# Designing a minibinder for a Phycisphaerae anti-sigma factor antagonist

The target is an anti-sigma factor antagonist from Phycisphaerae.

Target sequence: MKMHFEEHRSAVVLRLEGEFTHEDVDGFRRRCQEWLDRTTGSWIVDGAGMERIDSAGLESLLWFADELRRGAGRLRLANLGDLVAKAMIVTRLDRRFEIHTTIEEAARSLARSEAA

Starting binder sequence: MRFTIREWIRLSLKYWGEFEREAKYYDSAEAFIEAFMERHGLDGVEDPEAYYELFREMYELAIQ

Backbone model:
């Protein structure tokens, strides 16, 4: 799996490309922790290139959401393909994540949360 | 919920294909889940109610 981090004014955007499986867990956790040690705030995961996710990948996203919440940050998911979106629904994780069609919508939701 | 979130994720993904293919052929969730539990040897586990809770939600999703 490829990970691309892009720092923006209101959030870090993390683009995921390929398959997110148990083989990717250690790398995902390590890379994200390095950023968490250096930054605070909210993140948007861009799933446009994410072809598939298994239970280990979903658990890793939950871990990341919890890490962000401990620092008062929020996680948004955006651009999920049909296969990944189905996995979220089947596992009921669609009720635990805030999921948007586009990155712009996700970013607007973060701005609304901060103003409140 | 009796399962941890990790267990819930694993079990829902493990069994979803069977629910998606078969749930519509049963008259009720109870009929399907009872047969399903027996097929998979889950009717003798220590806490079958945890499985019924999970499987009822999966059944409702499968018939929508």
């Amino acid at each position: 799996m490829k990970m691309h981090f892009e720092e923006h004014r209101s959030a870090v955007v993390l683009r995921l490309e390929g398959e997110f499986t148990h083989e990717d867990v250690d790398g995902f956790r390590r890379r994200c922790q390095e950023w968490l040690d250096r930054t605070t705030g909210s993140w948007i995961v861009d799933g446009a290139g994410m072809e598939r996710i298994d239970s280990a990948g979903l658990e890793s996203l939950l871990w990341f959401a919890d890490e962000l919440r401990r620092g008062a940050g929020r996680l948004r998911l955006a651009n999920l393909g049909d296969l990944v979106a189905k996995a979220m629904i089947v596992t009921r994780l669609d009720r635990r994540f805030e999921i948007h069609t586009t990155i712009e919508e996700a970013a607007r939701s973060l701005a609304r949360s901060e103003a409140a | 919920m009796r399962f941890t979130i990790r267990e819930w994720i694993r079990l829902s993904l493990k069994y979803w294909g069977e629910f998606e293919r078969e749930a519509k052929y049963y008259d009720s969730a109870e009929a399907f889940i009872e047969a399903f539990m027996e097929r998979h040897g889950l009717d003798g586990v220590e806490d079958p109610e945890a499985y019924y809770e999970l499987f009822r939600e999966m059944y409702e999703l499968a018939i929508q």

All structures and binding effects described here are computed predictions, not measurements.

## Arg6→Glu + Ser12→Arg

What do Arg6→Glu + Ser12→Arg do in the binder's first helix?

Predicted binding is much weaker, and the variant has no reliable bound structure. Arg6 originally forms a salt bridge with target Glu59, while Ser12 rests against target Val90. Glutamate could repel Glu59 and arginine could crowd Val90, but their effects cannot be separated.

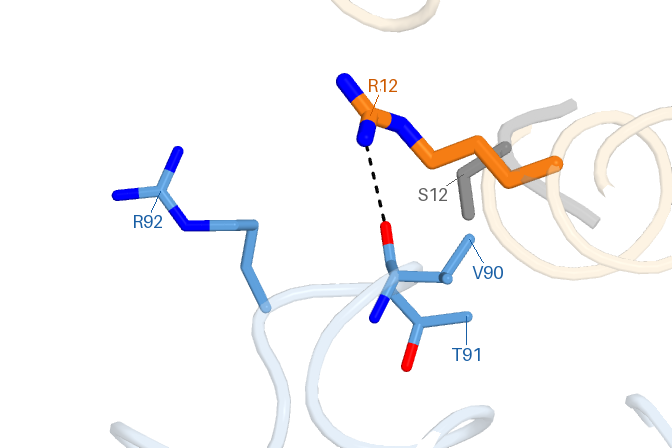
Ser12→Arg near target Val90, Thr91 and Arg92, with the old side chain gray, the new one orange and target residues blue. Dashes in these pictures mark polar contacts in a single prediction; a bond that most other predictions lack is treated as absent in the text.

## Leu13→Gln

How does Leu13→Gln, in the same helix, fare?

It is expected to reduce affinity greatly. Leucine packs against target Ser55, Ala87 and Thr91. Glutamine reaches target Asp54 and hydrogen-bonds to the Ser55 backbone, but loses Ala87. The polar bond probably cannot repay the lost nonpolar packing.

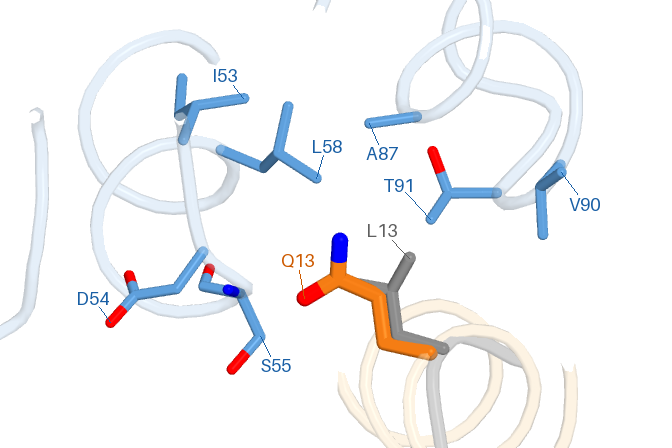
Leu13→Gln among target residues including Asp54, Ser55, Ala87 and Thr91.

## Met1→Gln + Ala50→Gly

What follows from Met1→Gln + Ala50→Gly, at the binder's tip and in its third helix?

Predicted binding is improved, and this variant becomes the best design so far. Neither position touches the target consistently before or after, so the contacts do not explain the gain.

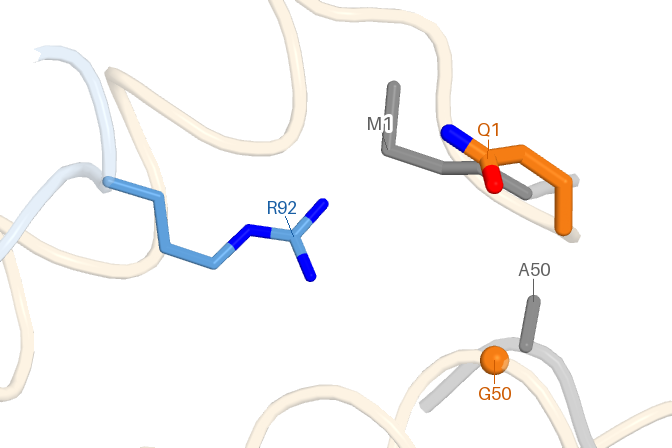
Met1→Gln + Ala50→Gly, shown with target Arg92.

## Ala62→Leu

How does the binder respond to Ala62→Leu in its third helix?

It is predicted to bind worse, so Ala62 stays. Neither side chain makes lasting contact with the target, leaving the cause unclear.

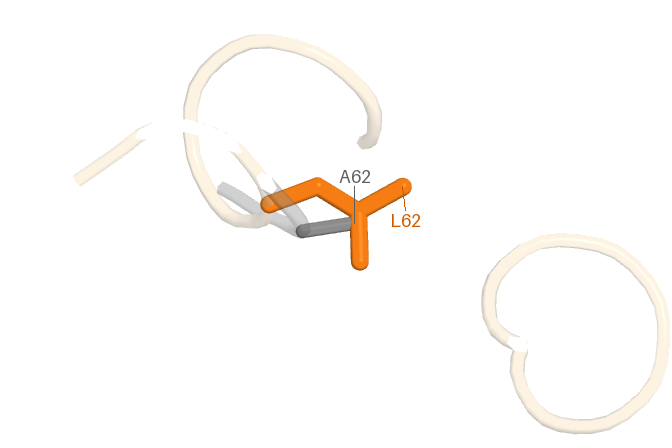
Ala62→Leu, with no target residue close enough to draw.

## Leu13→Met

What does Leu13→Met do?

This substitution is predicted to strengthen binding and is carried forward. Methionine keeps leucine's contacts with target Ser55, Ala87 and Thr91 and adds Asp54 and Leu58. Its longer, flexible chain seems to fill the site better while remaining nonpolar. Elsewhere, binder Ile9 packs against target Glu59 and binder Arg10 forms a salt bridge with it, though binder Trp16 loses target Lys86.

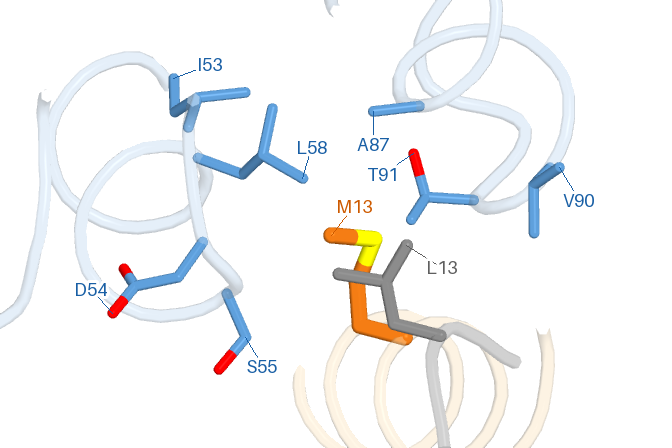
Leu13→Met among target residues including Asp54, Ser55, Leu58, Ala87 and Thr91.

## Ile5→Gln + Met13→Ser + Leu61→Thr

What happens with the polar substitutions Ile5→Gln + Met13→Ser + Leu61→Thr?

Predicted binding is greatly reduced. Binder position 5 trades packing against target Leu62, Leu93 and Arg96 for a hydrogen bond to Arg96. Ser13 touches only target Ser55, hydrogen-bonding to its backbone. In the third helix, Thr61 keeps target Val90 but exchanges Ile89 for Lys86. Lost hydrophobic packing is the likely cause, though no single substitution can be blamed.

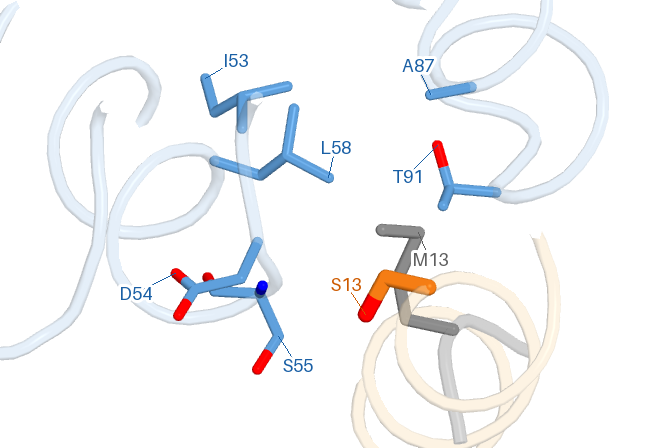
Met13→Ser near target Asp54, Ser55, Leu58, Ala87 and Thr91.

## Met58→Asn

What is the effect of Met58→Asn in the third helix?

The variant is predicted to bind much worse. Methionine has no persistent target contact here, and asparagine only grazes target Val90. Binder Glu57 also loses its salt bridge to target Arg95. A nonpolar residue at binder position 58 may support the fold or the edge of the interface, but its direct contacts explain little.

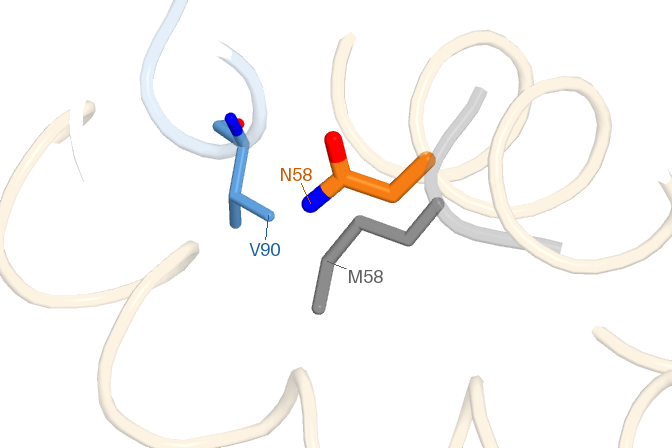
Met58→Asn beside target Val90.

## Glu57→Ala

And Glu57→Ala, one position earlier?

Predicted binding is essentially unchanged, and the best design so far keeps Glu57. Glutamate forms salt bridges with target Arg92 and Arg95, whereas alanine merely brushes Arg92. These charge pairs appear to add little, perhaps because water competes for them.

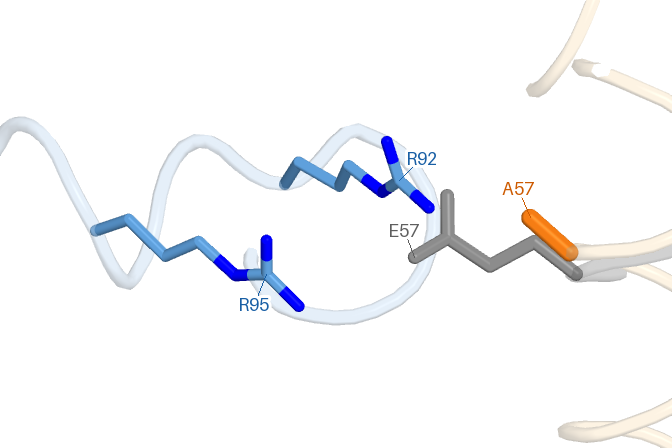
Glu57→Ala near target Arg92 and Arg95.

## Trp8→Asp

Where does Trp8→Asp, in the first helix, leave the design?

Its predicted binding is far weaker. Tryptophan packs against target Thr91 and Arg92, while aspartate offers only a salt bridge to Arg92. Binder Ile5 also loses target Leu93, and binder Ile9 and Arg10 lose target Glu59. The broad ring probably helps seat the helix in a way that a charge pair cannot.

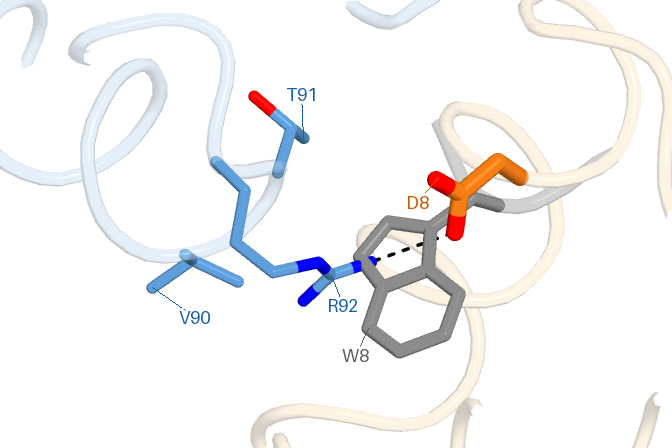
Trp8→Asp beside target Val90, Thr91 and Arg92.

## Leu54→Asn

What comes of Leu54→Asn in the third helix?

It is expected to enhance affinity and joins the best design so far. Leucine makes no regular target contact, but asparagine hydrogen-bonds to target Arg92, a natural partner for its amide oxygen. Binder Trp8 also gains a hydrogen bond to the backbone of target Val90, binder Met58 packs against Val90, and binder Trp16 regains target Lys86. The benefit may be spread across these contacts.

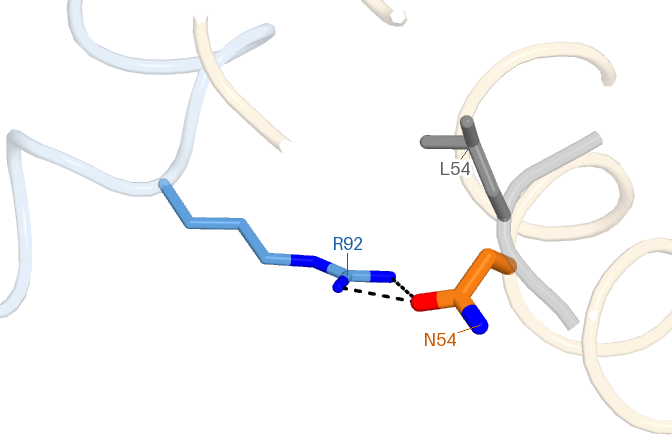
Leu54→Asn next to target Arg92.

## Met13→Val + Asn54→Glu

How do Met13→Val + Asn54→Glu work together?

The pair is predicted to weaken binding. Glu54 forms a salt bridge and a backbone hydrogen bond with target Arg92. The short Val13, however, keeps only target Ser55, losing Asp54, Leu58, Ala87 and Thr91. That lost packing plausibly outweighs any gain, although neither substitution is tested alone.

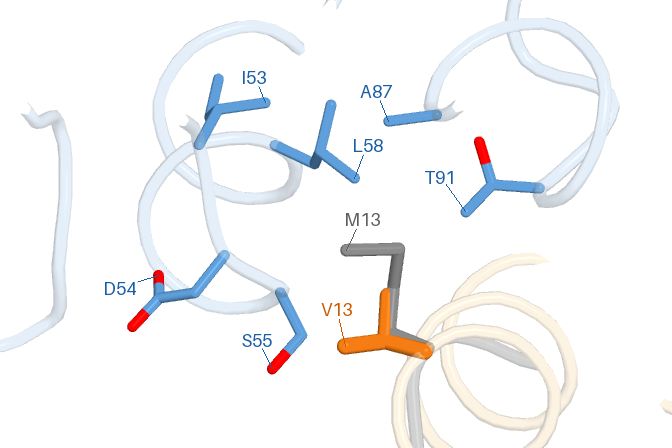
Met13→Val near target Asp54, Ser55, Leu58, Ala87 and Thr91.

## Ile5→Arg

What does Ile5→Arg bring to the first helix?

It is expected to reduce affinity sharply. Isoleucine packs against target Leu62, Leu93 and Arg96. Arginine keeps only the Leu62 packing and puts its positive charge near that of Arg96. Repulsion and poorer hydrophobic contact probably both contribute, and binder Trp8 and Ile9 also lose some of their packing.

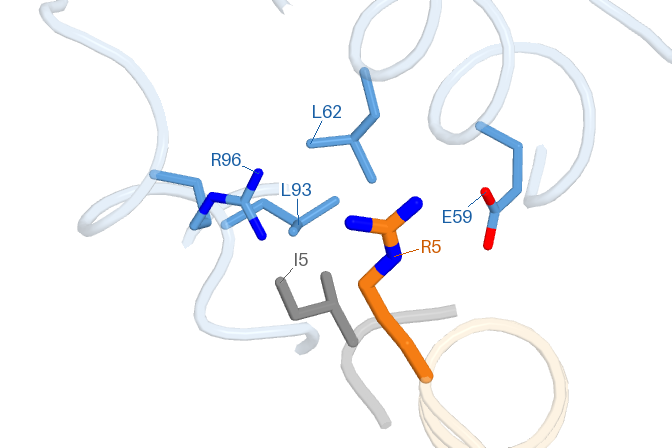
Ile5→Arg among target Glu59, Leu62, Leu93 and Arg96.

## Arg56→Lys + Met58→Ile + Leu61→Ile

What about Arg56→Lys + Met58→Ile + Leu61→Ile, all in the third helix?

Predicted binding is stronger, and all three are carried forward. The contact partners stay the same: binder position 56 has no steady partner, 58 meets target Val90, and 61 meets target Ile89 and Val90. The isoleucines may fit this nonpolar patch more snugly, but the contacts do not show which substitution helps.

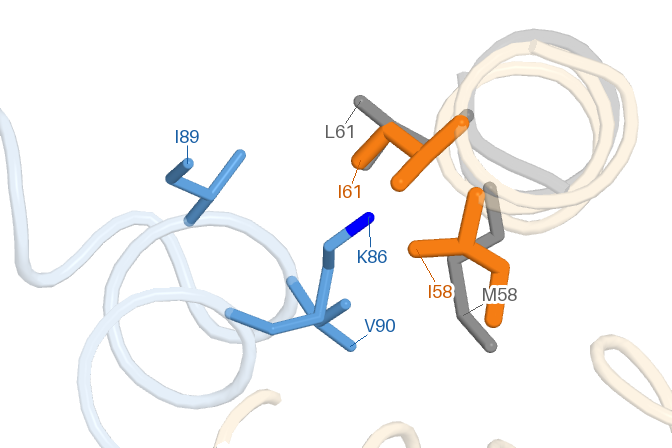
Met58→Ile + Leu61→Ile near target Lys86, Ile89 and Val90.

## Trp8→Phe + Ser12→Leu

How do Trp8→Phe + Ser12→Leu affect the design?

The variant is predicted to bind far worse, and its placement on the target is uncertain. Phenylalanine lacks the ring NH that lets Trp8 hydrogen-bond to the backbone of target Val90. Leucine may also be too bulky where Ser12 lies against Val90. Either or both could be responsible.

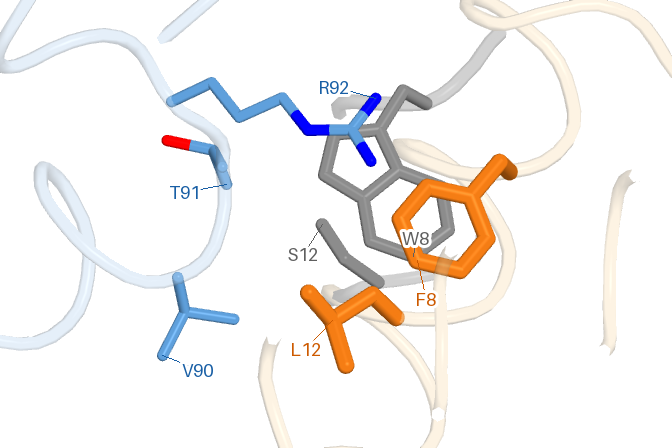
Trp8→Phe + Ser12→Leu, laid onto the earlier design's pose beside target Val90, Thr91 and Arg92.

## Ile9→Leu

What is the result of Ile9→Leu in the first helix?

Predicted binding is much reduced. Both isomers touch target Ser55, Leu58, Glu59, Thr91 and Leu93, but their neighbors shift. Binder Ile5 loses target Arg96, binder Arg6 switches its salt bridge from target Asp66 to Glu59, and binder Trp8 moves its hydrogen bond from the backbone of target Val90 to that of Thr91. Leucine's different branching may change how the helix sits.

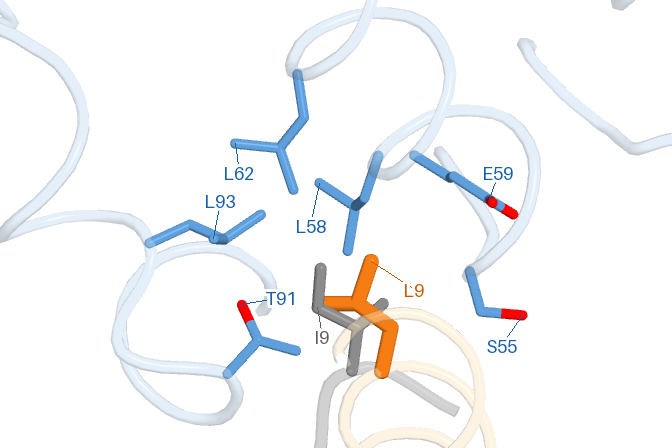
Ile9→Leu among target residues including Ser55, Leu58, Glu59, Thr91 and Leu93.

## Arg10→Lys

How does the neighboring Arg10→Lys compare?

Predicted binding stays about the same, and Arg10 is retained. Arginine packs against target Glu59 and forms a salt bridge with it, while lysine only skims target Ser55 and Glu59. This salt bridge therefore seems dispensable.

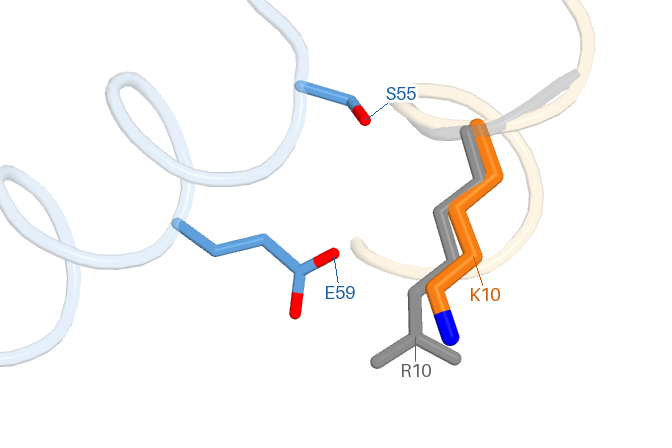
Arg10→Lys near target Ser55 and Glu59.

## Ile9→Leu + Glu57→Met

What happens when Ile9→Leu + Glu57→Met are combined?

Together they are predicted to weaken binding greatly. Leu9 loses target Ser55, and binder Trp8 again loses its hydrogen bond to target Val90. Met57 gives up the salt bridges to target Arg92 and Arg95, keeping only slight contact with Arg92. Since Ile9→Leu alone causes a large predicted loss and Glu57→Ala makes little difference, the leucine is the likelier cause.

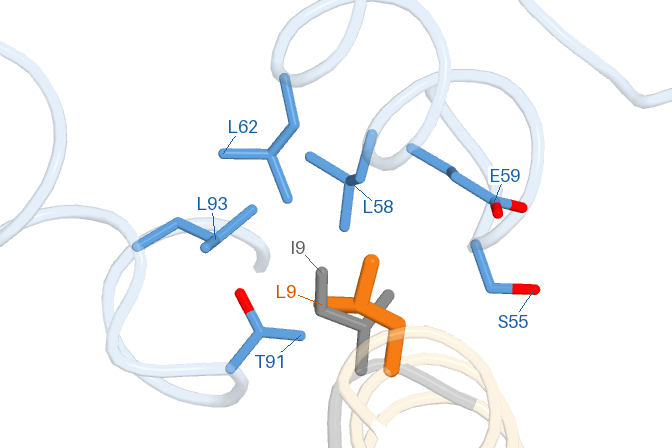
Ile9→Leu with target residues including Ser55, Leu58, Glu59, Thr91 and Leu93.

## The best design overall

The best design carries Met1→Gln + Leu13→Met + Ala50→Gly + Leu54→Asn + Arg56→Lys + Met58→Ile + Leu61→Ile. It is predicted to bind far better than the starting binder, with a confidently modelled interface.

Its sequence: QRFTIREWIRLSMKYWGEFEREAKYYDSAEAFIEAFMERHGLDGVEDPEGYYENFKEIYEIAIQ

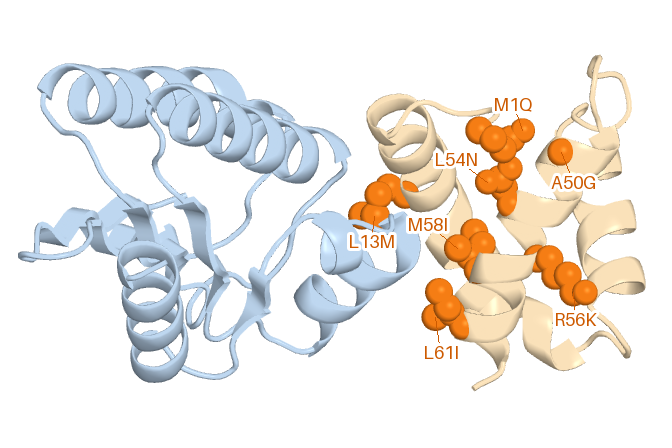
The whole final complex, with the target pale blue, the binder pale orange and side chains that differ from the start as orange spheres.

## What does this target want from a binder?

The predictions favor closely fitted hydrophobic side chains along the binder's first helix. Ile5 covers target Leu62 and Leu93, and Ile9 sits against target Leu58, Thr91 and Leu93, where even leucine is a poor replacement. Binder position 13 does best with methionine, long and nonpolar enough to reach target Leu58 and Ala87. Trp8 supplies a broad ring against target Thr91 and Arg92, plus a hydrogen bond to the Val90 backbone. Ser12 and Trp16 also lie against Val90. Keeping position 12 small looks prudent, although larger residues are tested only alongside other substitutions.

On the third helix, the predictions favor nonpolar residues at 58 and 61, over the target's Ile89 and Val90 patch, and asparagine over leucine at 54, beside target Arg92. The salt bridges from binder Arg10 and Glu57 appear optional.

The predictions argue against trading nonpolar packing for a hydrogen bond or salt bridge, placing positive charge at binder position 5 near target Arg96, or putting short or polar side chains at binder position 13.